The target was a DUF309 domain-containing protein from Paenibacillus.

Target sequence: MRSAYPEAYVRFLAHYQGDRDFFECHELLEEYWKEHPDSPYRDAWVGLIQAAVGMYHYRRGNTAGAVKSFEGSLRRSSPERLGALGIDAELWLERLTETLRAARAGEPYKDVDLPVADAALEAEARAACEALGAKWGDPSRMEDPELLHRHARRDRSGVIEARRQAYEARRAGR

Starting minibinder: NEQEKQFEAELPLIVEELKDHGYSDETIQRVADVIIKVFKIFGMPTPLEVYEALIEAGFSQKEISTIVMEVLPDLLN

Structure prediction before any mutation:
């Protein structure tokens, strides 16, 4: 089945608007961004990732990280490119600008929806959201430590050990 | 804490990978300093956080793409 939009982007929207798993938003779209260095939407991908990462940091209480992420998102967000990606660009940029102001002011986190303007894109993202078992537009589960601190709780010991073993093997004459 | 221990374990491996790719000691130190700064602001760095911080530190886009996408892809994921 073929979509006008990358699957990673549709799944990004499903997580952003559904289960509010902003770290997974980042994982999905960052992998796509790395695999497509010549995409005409390269800066737009960065801007969307930074918005999700900004929400992640804001929600977990890292206001400095949130502010820096939202500043980056605004620098990378072109209305033309956002519109081509099926987003209501004017409304999104207005929301993102207000979110940055709120974060700088030390105001409490609140969920900020990404306004999808293309009905076909919204239908795809809602279907992906339903497939996750999530409900489109649900609020963040603010008491879920796995959701709030996903990257901090992720076990990297296997990656570290594998890299260390490869390094030691190179030094030991392999 | 656990994140700090993991970061302390990963940073020397990043330095060695950069050495294996032929970067000068000066460049490696600059990259390491950026990664440490990213950790202080965001916690465990992501590829994109490092990418943006390297831009701020004055690396060229080509250098940054090589470092983040080719040299360090597994360590930052």
């Amino acid at each position: 089945m073929r979509s006008a939009y990358p699957e990673a982007y549709v799944r990004f929207l499903a997580h952003y608007q559904g289960d509010r798993d902003f770290f997974e938003c980042h994982e999905l779209l960052e992998e796509y961004w790395k695999e497509h260095p010549d995409s005409p939407y390269r800066d737009a991908w960065v801007g969307l990732i930074q918005a999700a990462v900004g929400m992640y940091h804001y929600r977990r209480g890292n206001t400095a990280g949130a502010v820096k992420s939202f500043e980056g998102s605004l620098r990378r967000s072109s209305p033309e490119r956002l519109g081509a990606l099926g987003i209501d660009a004017e409304l999104w940029l207005e929301r993102l600008t207000e979110t940055l102001r709120a974060a700088r002011a030390g105001e409490p986190y609140k969920d900020v929806d990404l306004p999808v303007a293309d009905a076909a894109l919204e239908a795809e993202a809602r279907a992906a959201c339903e497939a996750l078992g999530a409900k489109w537009g649900d609020p963040s589960r603010m008491e879920d430590p796995e959701l709030l601190h996903r990257h901090a709780r992720r076990d990297r010991s296997g990656v570290i050990e594998a890299r260390r073993q490869a390094y030691e093997a190179r030094r030991a004459g392999r | 804490n656990e994140q700090e221990k993991q970061f302390e374990a990963e940073l020397p491996l990043i330095v060695e990978e950069l050495k294996d790719h032929g970067y000068s000691d000066e460049t490696i130190q600059r990259v390491a300093d950026v990664i440490i700064k990213v950790f202080k602001i965001f916690g465990m760095p992501t590829p994109l956080e490092v990418y943006e911080a390297l831009i701020e530190a004055g690396f060229s886009q080509k250098e940054i793409s090589t470092i983040v996408m080719e040299v360090l892809p597994d360590l930052l994921n």

All structures and binding effects described here were predicted by computation, not measured.

## Design 1: E52W and N77W

Binder E52 formed a salt bridge with target R76, while N77 only brushed target E30, R154 and R156. With both mutated to tryptophan, the modelled interface deteriorated sharply, and the starting sequence remained the baseline. The binder could no longer be placed reliably. Trading a charge pair for a bulky ring may have hurt, but neither mutation was tested alone.

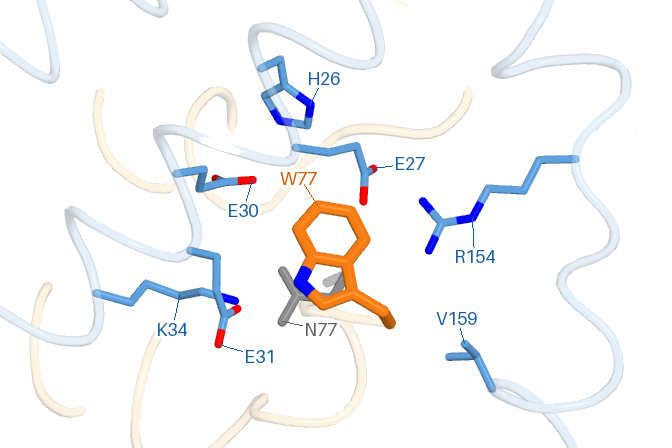
N77W near target E30, K34 and R154, with the old side chain gray, the new one orange and target residues blue. In every panel, a dashed line is a polar contact in that particular model; the description keeps to bonds found in a majority of the models.

## Design 2: D20E and L75M

D20, on the binder's first helix, paired with target R170; loop residue L75 lay against target R163 and made a backbone hydrogen bond to R156. The modelled interface was essentially unchanged, so neither mutation was kept. E20 preserved the salt bridge, and M75 retained the backbone bond without the R163 packing.

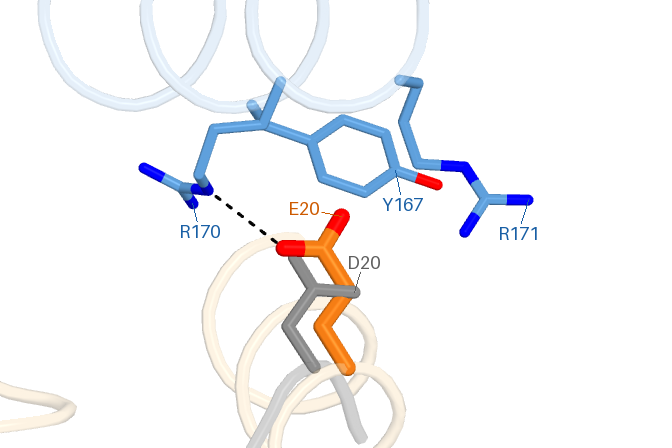
D20E beside target Y167, R170 and R171.

## Design 3: P12E and L48V

Binder P12, in helix 1, had no consistent partner. L48, in helix 3, rested against target W33, V46 and I49, with a backbone hydrogen bond to E30. The modelled interface improved, and this became the baseline.

V48 kept that bond and nestled among target E30, W33, I49 and Q50, whereas E12 only grazed target R164. Binder Q6 gained hydrogen bonds to target D155 and R156, D20 shifted from target R170 to Y167, and L75 lost its backbone bond. Valine may fit this largely hydrophobic patch better, or removing proline may have steadied helix 1.

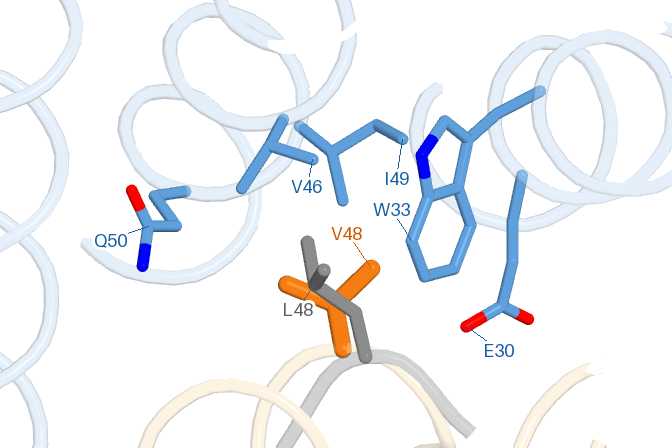
L48V among target E30, W33, V46, I49 and Q50.

## Design 4: L76Q

L76, in the binder's tail, made only glancing contact with target R154 and R156. Glutamine left the modelled interface much as it was, and the baseline stood. Q76 sat just as loosely near target H26 and R156, suggesting that this position contributed little.

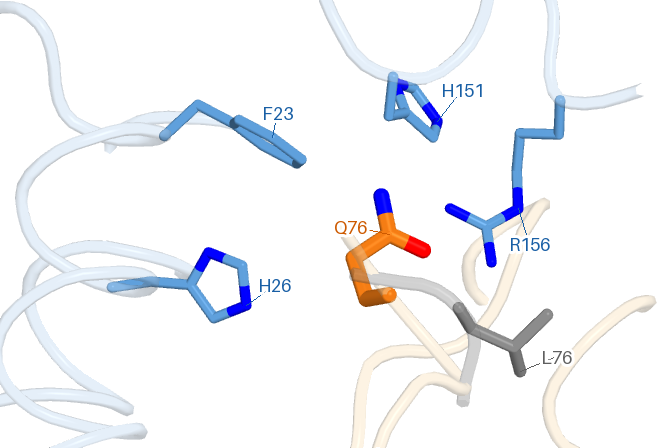
L76Q near target F23, H26, H151 and R156.

## Design 5: Y51A and E52F

In binder helix 3, Y51 leaned on target W33, while E52 hydrogen-bonded to target Q50 and formed salt bridges with R75 and R76. A large deterioration of the modelled interface followed, and both mutations were dropped.

A51 and F52 hardly reached those partners, although binder V68 picked up target K34. Both designs that replaced E52 with an aromatic residue fared badly, which suggests that the arginines favor an acid here. Losing the tyrosine ring could also have been responsible.

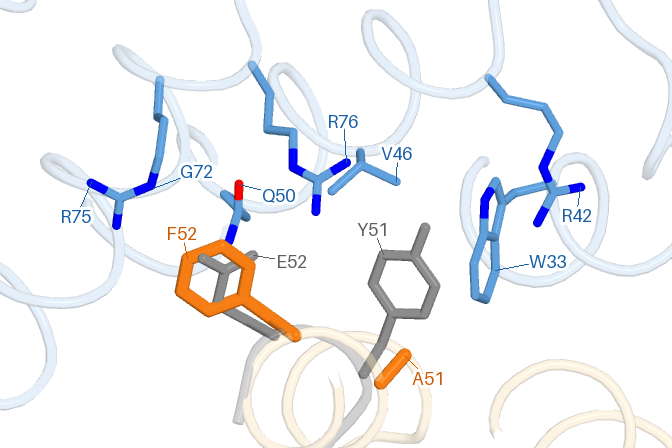
Y51A and E52F with target W33, Q50, R75 and R76.

## Design 6: E49S and N77E

Binder E49, in helix 3, hydrogen-bonded to target H57, and the terminal N77 had backbone hydrogen bonds to target R154 and R156. Together the mutations improved the modelled interface, and both entered the baseline.

S49 had no lasting contact, but E77 formed a salt bridge with target R156. Binder M44 also gained packing against target F23, while P73 lost a backbone bond to target K34. Moving an acid toward an arginine-rich loop plausibly helped, though this design could not divide the credit.

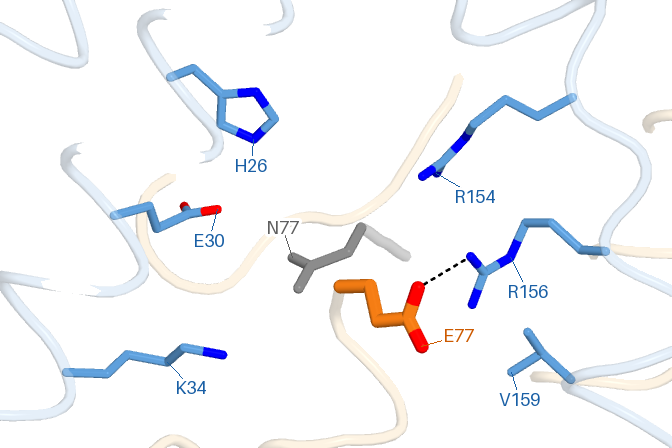
N77E near target K34, R154 and R156.

## Design 7: L13I and E77Q

L13, in binder helix 1, contacted target I160 and R164, and E77 was paired with target R156. The modelled interface held level, so the baseline stayed. I13 kept both contacts and added target R163, while Q77 exchanged the salt bridge for backbone bonds to target R154 and R156. The terminal salt bridge therefore looked replaceable.

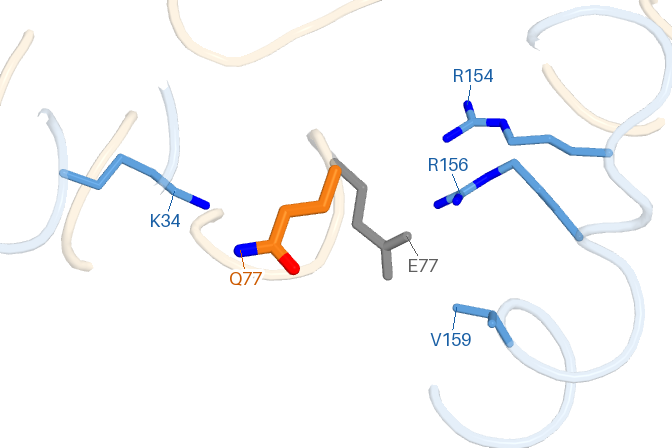
E77Q alongside target K34, R154, R156 and V159.

## Design 8: Q6E

Binder Q6, in helix 1, hydrogen-bonded to target D155 and the R156 backbone, and lay against R156 and I160. The mutation made no appreciable difference to the modelled interface and was not kept. E6 retained target I160 but lost the hydrogen bonds and put a negative charge beside D155. These contacts did not explain why it was tolerated.

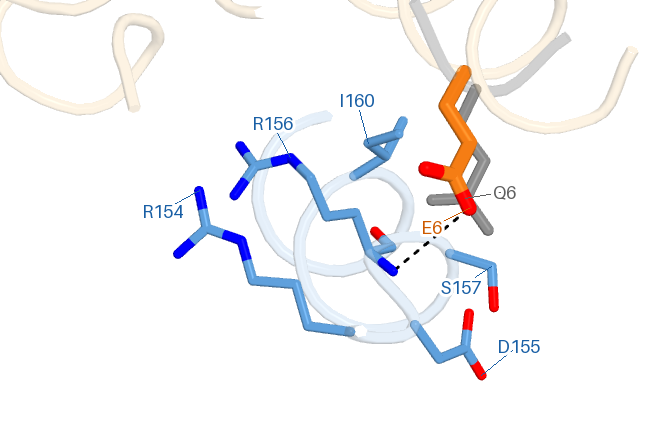
Q6E beside target D155, R156 and I160.

## Design 9: E2R

E2, at the start of binder helix 1, had no stable contact with the target. With arginine there, the modelled interface improved, giving a new baseline. R2 hydrogen-bonded to the backbone of target R153 and rested against D155. Its long side chain probably supplied an extra anchor, and a positive charge should suit the neighborhood of that aspartate better than a negative one.

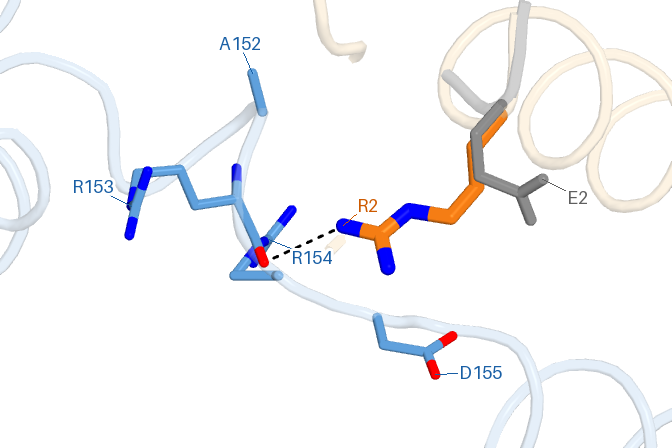
E2R with target A152, R153, R154 and D155.

## Design 10: P47K and M69F

Binder P47, in helix 3, touched target E30 and K34; M69, in helix 4, touched target W33 and K34. The modelled interface neither improved nor deteriorated, and the pair was set aside. Both replacements kept their partners, and K47 added a backbone bond to target E30. That gain may have been offset when binder E10 and D74 lost their bonds to target R163.

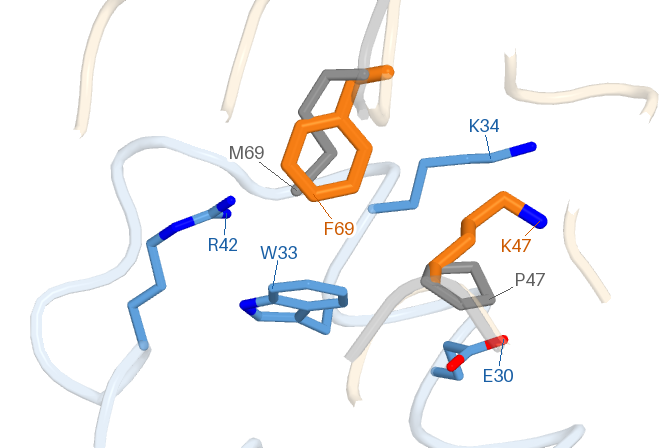
P47K and M69F around target E30, W33, K34 and R42.

## Design 11: Q6E and P73D

Binder Q6 still engaged target D155, R156 and I160, while loop residue P73 only skimmed target K34. Little changed in the modelled interface overall, and the baseline was retained.

D73 made a salt bridge and a backbone bond with target K34. E6 kept its bond to the target R156 backbone but faced the like charge of D155. Helix 1 contacts also shifted, with binder E12 pairing with target R164 and A9 leaving target I160, so gains and losses may have cancelled.

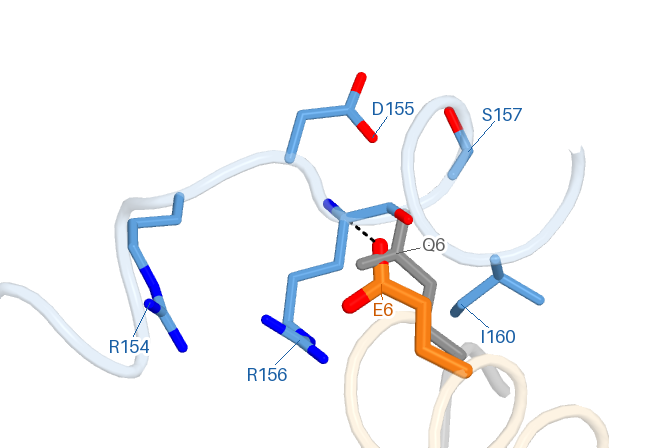
Q6E near target R154, D155, R156 and I160.

## Design 12: P73D

Here binder P73, lightly touching target K34, was mutated alone. The modelled interface was again comparable, and proline stayed. D73 made the same two bonds to target K34, but an exposed salt bridge may gain little because both partners must give up water.

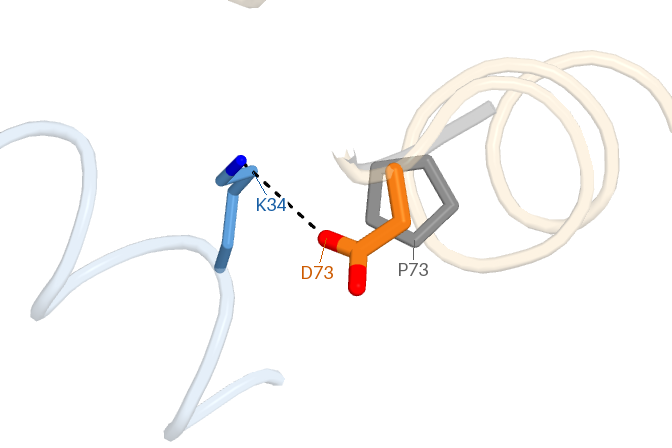
P73D next to target K34.

## Design 13: L13D and E17W

Along binder helix 1, L13 lay across target R163 and R164, and E17 formed a salt bridge with target R170. These mutations made the modelled interface deteriorate and were discarded.

D13 paired with target R164, while W17 settled against target R163 and Y167 without the R170 bridge. Binder A9, E10 and L75 lost packing against target I160, R156 and R163, respectively. The arginines' aliphatic stems may prefer a hydrophobic neighbor at binder position 13, although the bulky tryptophan could share the blame.

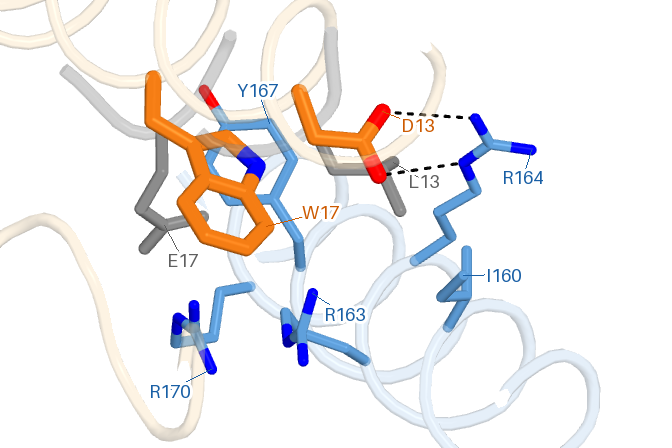
L13D and E17W facing target R163, R164, Y167 and R170.

## Design 14: E77N

In the current baseline, binder E77 held target R156 through a backbone hydrogen bond. Restoring asparagine had no clear effect on the modelled interface, so E77 remained. N77 kept that bond and added hydrogen bonds to target K34 and R163. This hinted that the gain in design 6 owed something to E49S, although the baseline had since changed.

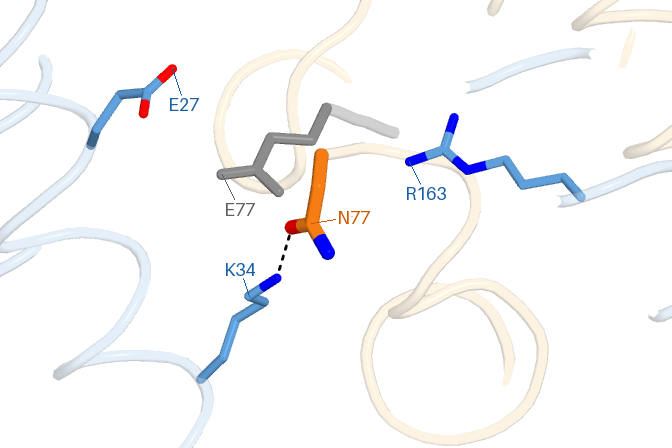
E77N near target E27, K34 and R163.

## Design 15: Q3R and E17A

In binder helix 1, Q3 touched target A152 and E17 paired with target R170. The modelled interface came out about even, and neither mutation was adopted. R3 approached the like-charged target R156, A17 scarcely reached target Y167, and binder M44 and E77 gained packing against target Y56 and R156, respectively. The R170 bridge seemed dispensable, making its loss alone an unlikely explanation for design 13.

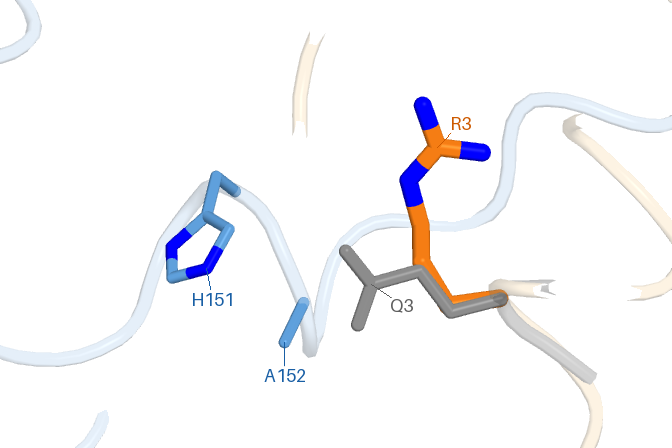
Q3R beside target H151 and A152.

## Design 16: M69F

Binder M69 lay against target W33 and K34. Phenylalanine alone left the modelled interface effectively the same, and methionine was kept. F69 preserved both contacts and reached target R42, suggesting that either hydrophobic side chain covered this surface adequately.

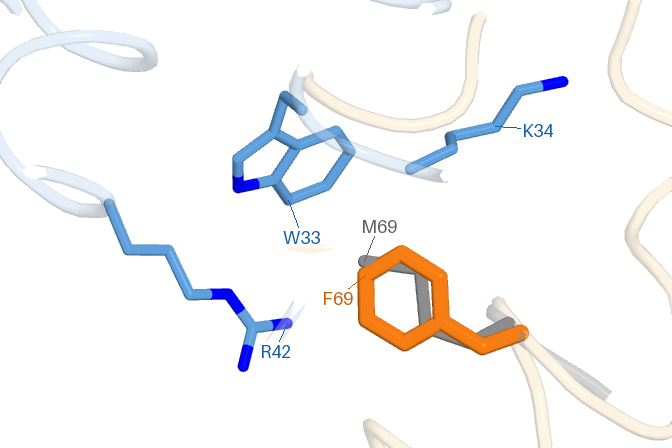
M69F against target W33, K34 and R42.

## What the predictions favor

The best was design 9, carrying E2R, P12E, L48V, E49S and N77E. Its modelled interface was confidently predicted and greatly improved over the start.

Final sequence: NRQEKQFEAELELIVEELKDHGYSDETIQRVADVIIKVFKIFGMPTPVSVYEALIEAGFSQKEISTIVMEVLPDLLE

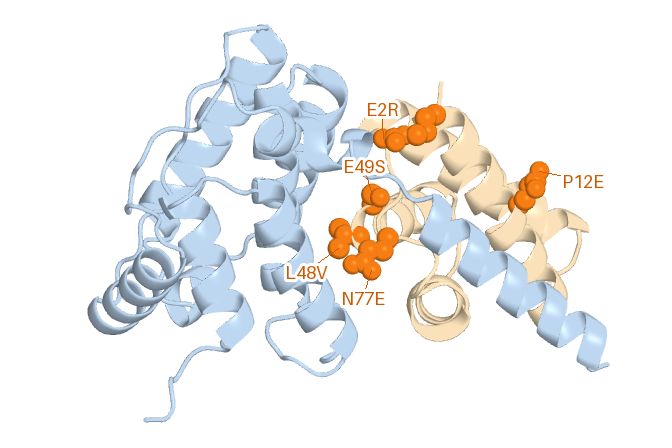
The final complex, with the target pale blue, the binder pale orange and side chains that differ from the start as orange spheres.

The predictions favored hydrophobic cover around target W33, provided by binder V48, Y51 and either methionine or phenylalanine at 69. Binder F42, against target H57, G65 and K68, and M44, against target F23 and H151, supplied more packing but were never varied. Acids faced the target's basic residues: binder E52 paired with R76, and the untested E56 and E10 with K68 and R156/R163, respectively.

Along binder helix 1, the models favored arginine at 2, reaching target R153 and D155, and accepted leucine or isoleucine at 13. Binder positions 6, 20, 73 and 75 to 77 tolerated the conservative or polar substitutions tried, and extra contacts there did not reliably improve predicted binding. The changes to avoid, each seen only in double mutants, were an aromatic residue at 52, alanine at 51, and aspartate at 13 combined with tryptophan at 17.